# Mutations in an antibody Fv against a RelE/ParE family toxin

A strand tryptophan, contacted by both antibody chains, marked the modelled site on the target, a type II toxin-antitoxin system RelE/ParE family toxin from Flavobacteriaceae. All structures and effects on binding were computational predictions, and none was measured.

Target: MSNDRYSIFWTSIAKQSYVNELDFIKYKWNLKEVEKFMHMVEHQLSLLSNNVLQGRLSVKTGIYKLMISKQTSLFYVYRKDKKQIDLLLFWNNSKNPKALKNLLSKFKS

Starting Fv, the initial lead: VH: QVQLQESGPGLVKPSQTLSLTCSFSGFSLSTSLFRAGWIRQPSGKGLEWLAHIHSNDQKYYNPSLKSRLTISKDTSKNQVSLKITSVTAADTAVYFCARIRSLIQAFDSWGQGTLVTVSS VL: DIQMTQSTSSLSASVGDRVTITCRASQSIIVFLNWYQQKPGKAVKLLIYWTSYLHSGVPSRFSGSGSGTDYTLTISSLQQEDFATYFCQQLDNYSSTFGQGTKLEIK

The predicted pose of the binder on its target:
Amino acid sequence: MSNDRYSIFWTSIAKQSYVNELDFIKYKWNLKEVEKFMHMVEHQLSLLSNNVLQGRLSVKTGIYKLMISKQTSLFYVYRKDKKQIDLLLFWNNSKNPKALKNLLSKFKS
Amino acid sequence: QVQLQESGPGLVKPSQTLSLTCSFSGFSLSTSLFRAGWIRQPSGKGLEWLAHIHSNDQKYYNPSLKSRLTISKDTSKNQVSLKITSVTAADTAVYFCARIRSLIQAFDSWGQGTLVTVSS
Amino acid sequence: DIQMTQSTSSLSASVGDRVTITCRASQSIIVFLNWYQQKPGKAVKLLIYWTSYLHSGVPSRFSGSGSGTDYTLTISSLQQEDFATYFCQQLDNYSSTFGQGTKLEIK
Repeated sequence: MSNDRYSIFWTSIAKQSYVNELDFIKYKWNLKEVEKFMHMVEHQLSLLSNNVLQGRLSVKTGIYKLMISKQTSLFYVYRKDKKQIDLLLFWNNSKNPKALKNLLSKFKS
Repeated sequence: QVQLQESGPGLVKPSQTLSLTCSFSGFSLSTSLFRAGWIRQPSGKGLEWLAHIHSNDQKYYNPSLKSRLTISKDTSKNQVSLKITSVTAADTAVYFCARIRSLIQAFDSWGQGTLVTVSS
Repeated sequence: DIQMTQSTSSLSASVGDRVTITCRASQSIIVFLNWYQQKPGKAVKLLIYWTSYLHSGVPSRFSGSGSGTDYTLTISSLQQEDFATYFCQQLDNYSSTFGQGTKLEIK
């Protein structure tokens, strides 16, 4: 079997922002849509972990972006020394891009 | 539906090594991303997390017990195992295995538990 | 490293009562807090994950809330089948800890 599996590490910002996205979906739609979103994220994290999927790299920052859905993007980095993917932020695409830059500036690779 | 079943020795003498096995059904360890762990409960007491293992073989242990614990997996047998060395009466408990669903960061499926008694 | 404290070890209540069980974390952090139900002879059951999200198949009378260090599980109208022991739990990237449990007993 493959030795290329990455572990998933949740930063504090990723945890809070993920919950914020779940709350947004629950508020805007319903719990059924929350469950669909959670399954979608789980599936995509599995594909990332197995090197089947990769987001778009920002060469300037070293941060990868993966569109989870029309509403939500995931920002992450690889920690190849630890065979690990660090989840940085689940971002609601309707929010202010300046706030995105500020949040991402908190992460140093 | 995912089901987990613990298997253990029932009775272990002090100072020996306790070996436990968790068998999965409805879920393949060889083809799935997973984390799985062990939790114990002494009679009349609370739950104590012992260890968990990631599908990439990363292992995490309760710091207070780390020197005595070894968690491992055998994906070909669809099993996760725990060893506890140098057992004492304090290790008498019901031992549970459980799956960690990575997105919810919770033990979403548990075995029924297996009683292990440490007695001379 | 994070300790979870359930200050009430047992609680007596009647069918139909509103019941609240509390849990306190030793530090204010962004951790995911879960609630579990344990009945004798039954597998432990996940009720609530990430503070307030009901696990599939859990009745809507269960709810969770909290932030920072203080968290609660509420049962809005207690049913006969709800008499059990309830545990809070945090699970992070490296470790997990459980509260001591609160046994909910019939009055």

Binder residues carry H: (heavy) or L: (light) and are numbered sequentially along each chain. Target residues have no prefix.

## L:N93R

In CDR-L3, L:Asn93 lay against Phe9 and hydrogen-bonded to the Trp10 backbone. The predicted outcome of L:N93R was a large loss of affinity. The candidate could not be placed reliably, but a long, positive side chain may have been unwelcome near Lys15.

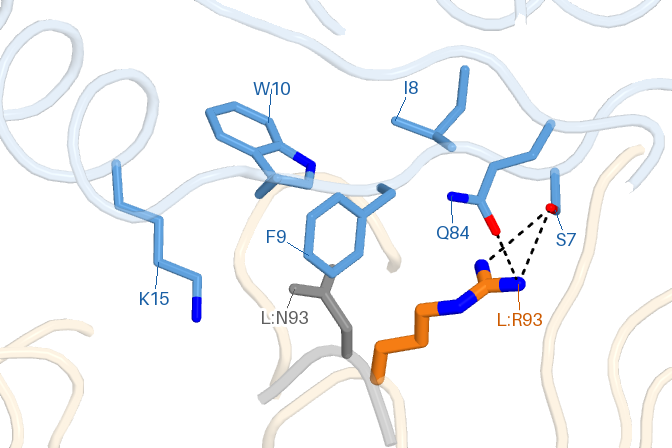
L:N93R near Phe9, Trp10 and Lys15, with the old side chain gray, the new one orange and target residues blue. Here and below, any dashes link polar atoms that lie close in one sampled model; the text follows the consensus of the predictions, so the two can differ.

## H:Q58E

H:Q58E altered a CDR-H2 glutamine that hydrogen-bonded to Ser7 and the Lys82 backbone. The modelled grip loosened greatly. No dependable pose emerged, although glutamate's inability to donate a hydrogen bond offered a possible explanation.

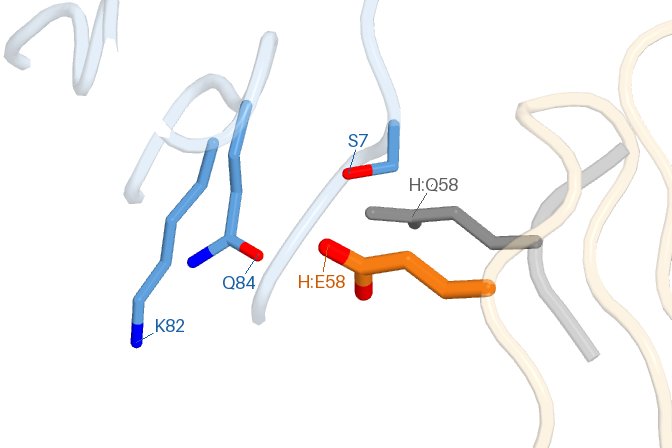
H:Q58E with Ser7, Lys82 and Gln84.

## L:I30L

L:Ile30 in CDR-L1 rested on the helical residues Ser12 and Gln16. With L:I30L, the binder was expected to bind about as tightly. Leucine only grazed both residues, suggesting that close packing there mattered little, and isoleucine was kept.

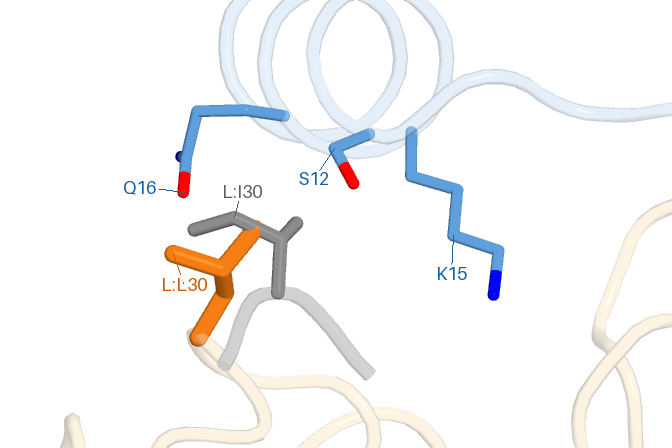
L:I30L beside Ser12, Lys15 and Gln16.

## H:N56Y

H:Asn56 in CDR-H2 contacted Arg5 and Ser7. Swapped into the current lead, H:N56Y impaired predicted binding. The new contacts were uncertain, but the ring may have been too bulky for the space beside the strand.

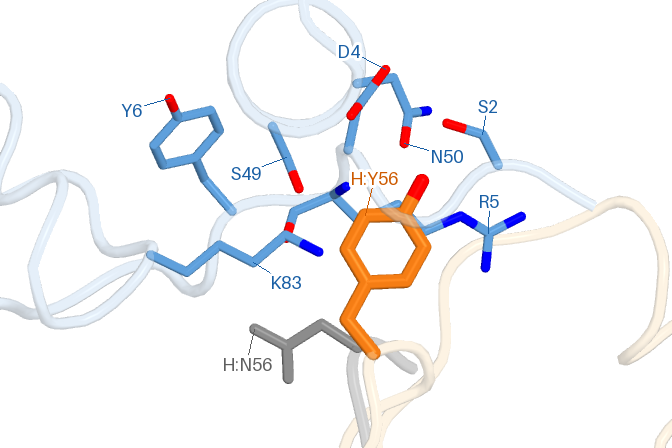
H:N56Y laid onto the earlier pose, near Arg5, Tyr6 and Lys83.

## L:N93D

L:N93D put a negative charge on the residue that met Phe9 and the Trp10 backbone. The prediction was a loss of affinity. Aspartate is close to asparagine in shape, and without a trustworthy pose the cause remained unclear.

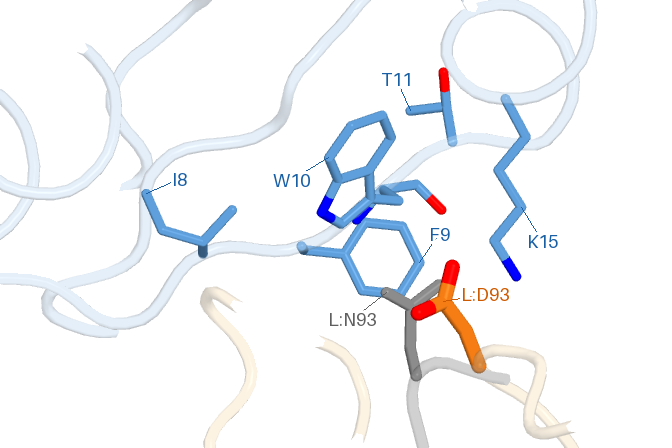
L:N93D with Phe9, Trp10 and Lys15.

## L:F32Y

L:F32Y added a hydroxyl to the CDR-L1 ring that leaned on Lys15. The computed hold on the target weakened. The binding geometry was unresolved, though enlarging an already large side chain could have crowded the helix.

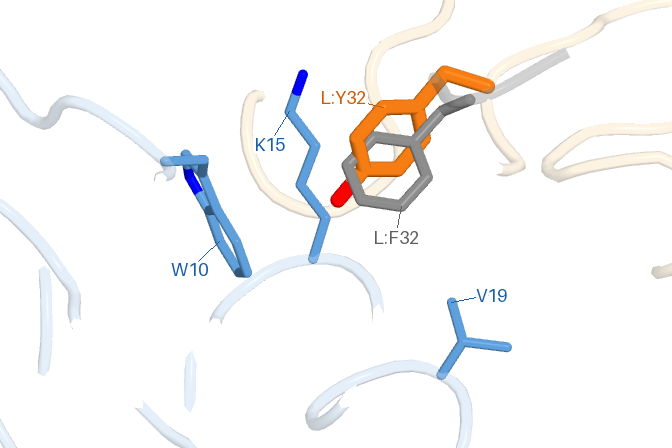
L:F32Y near Trp10, Lys15 and Val19.

## H:S102V

H:Ser102 in CDR-H3 made only glancing contact with Trp10. With H:S102V, the binder was expected to bind far more tightly, and this candidate became the current lead.

Valine settled against Ile8, probably giving that hydrophobic strand residue a better partner than a small polar serine. In CDR-H1, H:Ser32 gained hydrogen bonds to Asp4 and Ser46, while H:Leu33 bonded to Asp4 through its backbone and lost contact with Ser49.

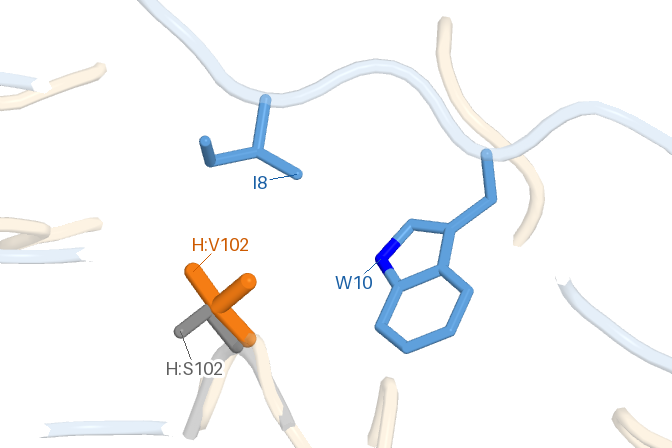
H:S102V beside Ile8 and Trp10.

## L:N93R with H:S102V

L:Asn93 now touched both Phe9 and Trp10 and retained its bond to the Trp10 backbone. Introduced into the current lead, L:N93R severely impaired predicted binding. The pose shifted, arginine lay against His39, and the new CDR-H1 hydrogen bonds disappeared. Arginine apparently could not be accommodated at the original site.

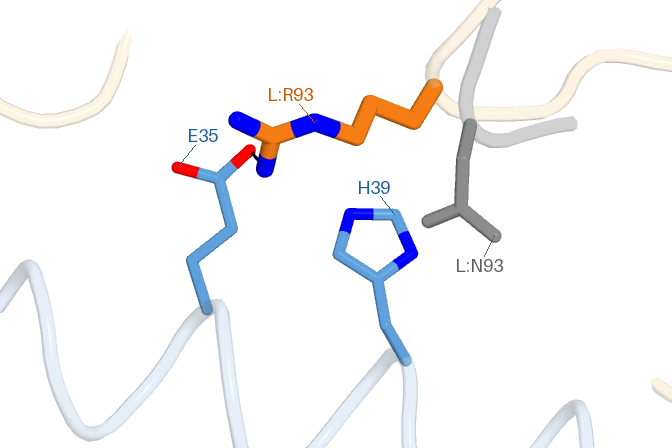
L:N93R near Glu35 and His39, with the old binder laid onto the new pose.

## H:T31S

H:Thr31 in CDR-H1 only brushed Ser2. The predicted outcome of H:T31S was a gain of affinity, and the mutation was carried forward.

Serine itself made no persistent target contact. However, H:Ser32 gained packing with Ile8 and switched a hydrogen bond from Ser46 to Ser49. H:Leu33 exchanged Leu45 for Glu42 and lost its backbone bond to Asp4. Removing the methyl group may therefore have acted indirectly, by letting the loop reseat.

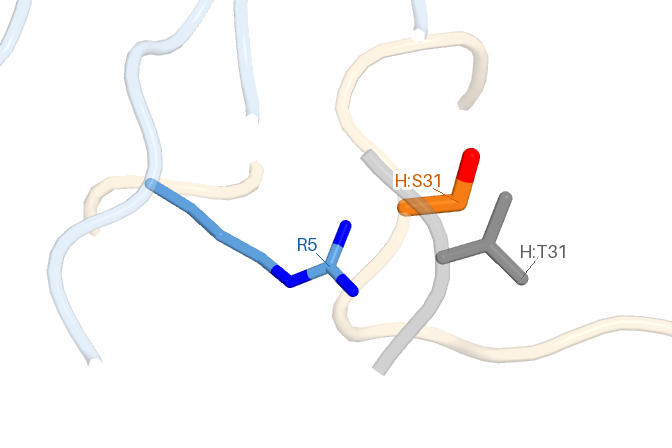
H:T31S near Arg5, with the old binder laid onto the new pose.

## L:F32S

L:F32S removed the ring that by then lay across Lys15, Gln16 and Val19. The modelled grip tightened, and the candidate became the current lead.

Serine hydrogen-bonded to Lys15, and contacts formed between L:Ile30 and Ser12, L:Val31 and Lys15, and L:Trp50 and Trp10. H:Gln58 and H:Tyr60 lost contact with Phe9. A small polar residue probably let its neighbours approach the target, consistent with the earlier loss on tyrosine.

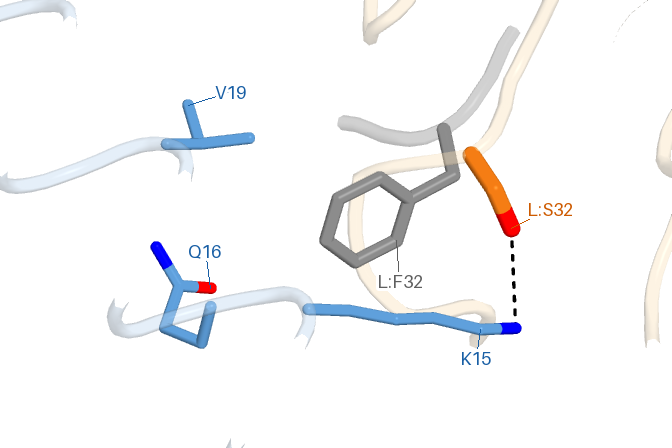
L:F32S with Lys15, Gln16 and Val19.

## L:Y94D

L:Tyr94 in CDR-L3 rested against Phe9. With L:Y94D, the binder was expected to bind about as tightly, and the current lead stood. Aspartate had no stable target contact, and the interactions of H:Ser55 with Ser7 and L:Tyr53 with Leu31 were lost. A new salt bridge between L:Asp92 and Lys15 may have compensated.

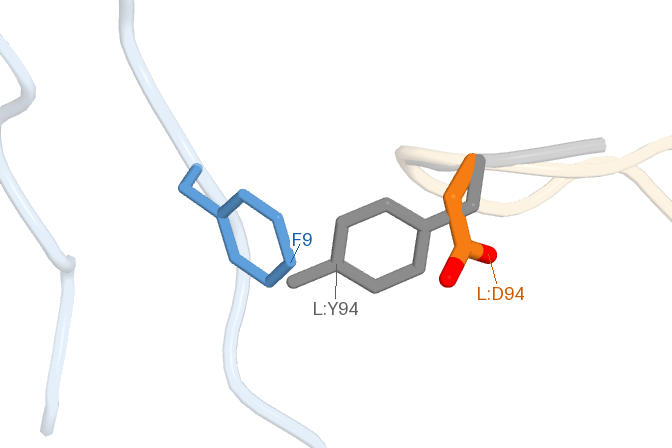
L:Y94D beside Phe9.

## H:S30A

H:Ser30 in CDR-H1 touched Asn3 and shared a backbone-to-backbone hydrogen bond with Asp4. Placed in the current lead, H:S30A left predicted binding essentially unaltered and was not retained. Alanine merely skimmed Ser2 and Asp4, suggesting that this position's hold on the N-terminal loop contributed little.

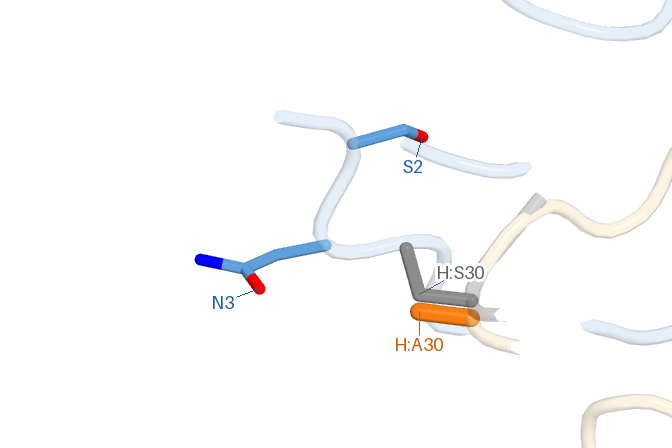
H:S30A near Ser2 and Asn3.

## L:N93D with H:S102V, H:T31S and L:F32S

L:Asn93 still engaged Phe9 and the Trp10 backbone. For L:N93D in this background, the prediction was no appreciable change in affinity, and asparagine stayed. Aspartate preserved both interactions, while H:Gln58 regained Phe9 and L:Ser32 lost its bond to Lys15. The earlier penalty thus seemed to depend on the surrounding interface.

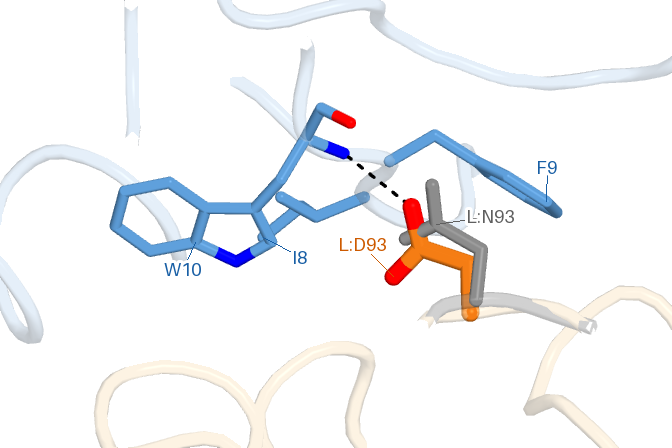
L:N93D with Ile8, Phe9 and Trp10.

## L:N93Y

L:N93Y replaced the same asparagine, at Phe9 and Trp10, with an aromatic residue. The computed grip stayed much as it was, as did the current lead.

Tyrosine gave up the Trp10 bond but lay along Ser7, Ile8, Phe9 and Gln84, hydrogen-bonding to Ser7 and Gln84. H:Ser55 moved its bond from Ser7 to the Tyr6 backbone, H:Gln58 lost Gln84, and H:His54 lost Phe9. Tyrosine appeared largely to take over partners from the heavy chain.

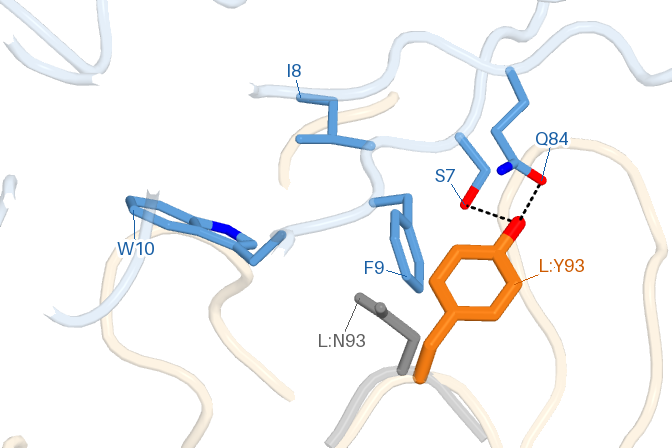
L:N93Y among Ser7, Ile8, Phe9 and Gln84.

## H:S30L

H:S30L enlarged the serine that contacted Asn3 and Asp4. The candidate was expected to bind with similar strength and was set aside. Leucine leaned on Arg5 instead, which, together with the alanine result, pointed to a permissive position.

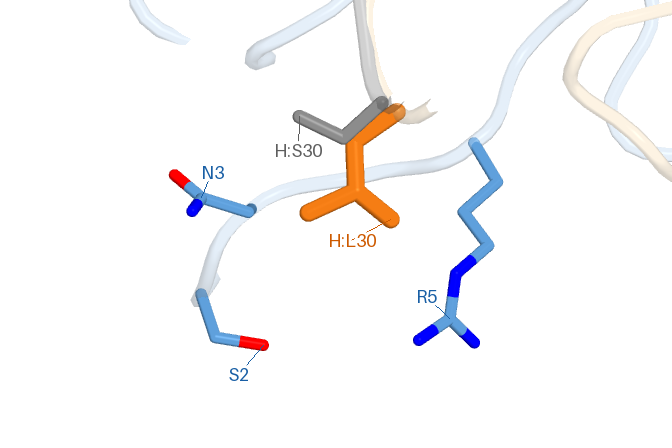
H:S30L near Ser2, Asn3 and Arg5.

## H:Q58R

H:Gln58 hydrogen-bonded to Gln84 in the current lead. Swapping in H:Q58R made little difference to predicted binding, so glutamine remained. Arginine lay against Lys82, and L:Ile30 lost contact with Ser12. Glutamine and arginine can both donate hydrogen bonds, unlike glutamate, but arginine showed no such bond and glutamate was tested in an earlier lead.

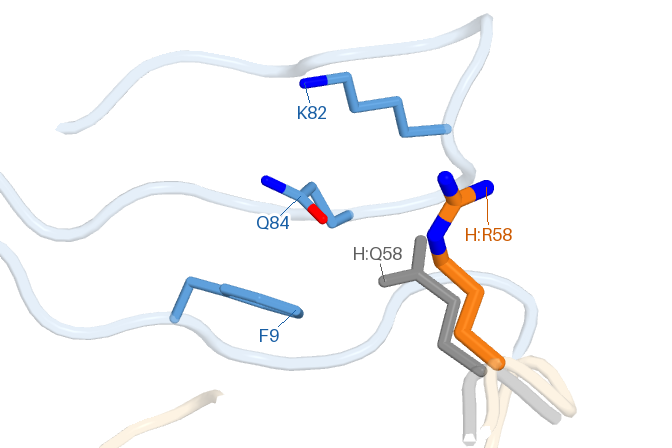
H:Q58R with Phe9, Lys82 and Gln84.

## H:Q105W

H:Gln105 in CDR-H3 sat against Trp10. The predicted outcome of H:Q105W was a loss of affinity.

The new ring still contacted Trp10, but the interactions of H:Ser32 with Ile8, H:Ser55 with Ser7 and L:Tyr53 with Leu31 were lost. Others formed between H:Ser30 and Arg5, H:His54 and Ser7, and H:Tyr60 and Phe9. The added bulk may have forced a less favorable seating.

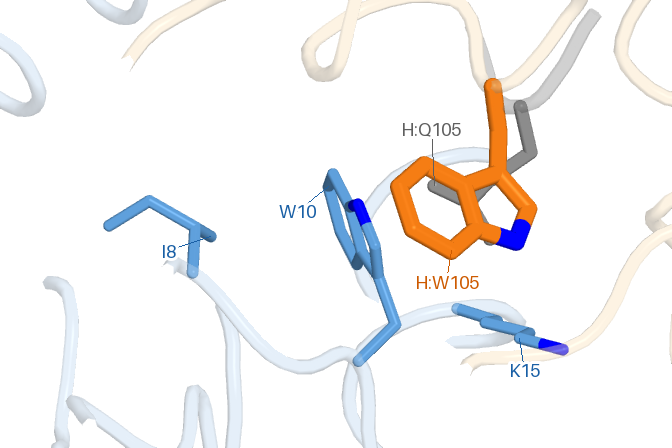
H:Q105W near Ile8, Trp10 and Lys15.

## H:L103Y

H:L103Y altered the CDR-H3 leucine nestled among the helical residues Tyr18, Met38, Val41 and Glu42. The modelled grip loosened.

Tyrosine kept only Glu42, suggesting that its long, polar-tipped ring fitted this largely hydrophobic patch poorly. H:Ser32 traded Ile8 packing for a bond to Asn50, H:His54 moved from Phe9 to Ser7, and H:Ser55 lost its Ser7 bond.

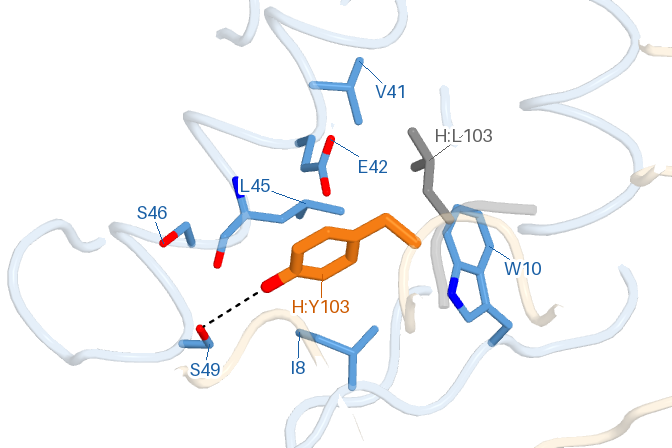
H:L103Y with Trp10, Val41, Glu42 and Leu45.

## Final lead and target preferences

The best candidate combined H:S102V, H:T31S and L:F32S and was predicted to bind far more tightly than the starting Fv.

Final Fv: VH: QVQLQESGPGLVKPSQTLSLTCSFSGFSLSSSLFRAGWIRQPSGKGLEWLAHIHSNDQKYYNPSLKSRLTISKDTSKNQVSLKITSVTAADTAVYFCARIRVLIQAFDSWGQGTLVTVSS VL: DIQMTQSTSSLSASVGDRVTITCRASQSIIVSLNWYQQKPGKAVKLLIYWTSYLHSGVPSRFSGSGSGTDYTLTISSLQQEDFATYFCQQLDNYSSTFGQGTKLEIK

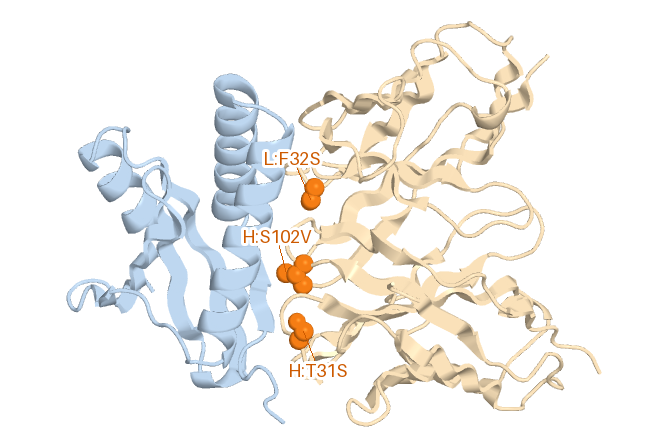
The final complex, with the target pale blue, the binder pale orange and the side chains changed by H:T31S, H:S102V and L:F32S as orange spheres.

The predictions favored aliphatic side chains in CDR-H3, with H:Val102 on Ile8 and backbone-bonded to Trp10, and H:Leu103 against the helices. They also favored serine at H:31 and at L:32, where it bonded to Lys15. The H:Arg101 salt bridge to Glu42 and the aromatic contacts of L:Tyr49, L:Trp50 and L:Tyr53 with the helices were present in both the starting and final models, although no mutation tested them.

Along the strands, the predictions supported keeping the amides H:Asn56, H:Gln58, H:Gln105 and L:Asn93, while H:30, L:30 and L:94 tolerated the substitutions tried. They disfavored arginine at L:93, glutamate at H:58 and, in the starting background only, aspartate at L:93. Larger aromatic residues at H:56, H:103, H:105 and L:32 all lowered predicted affinity.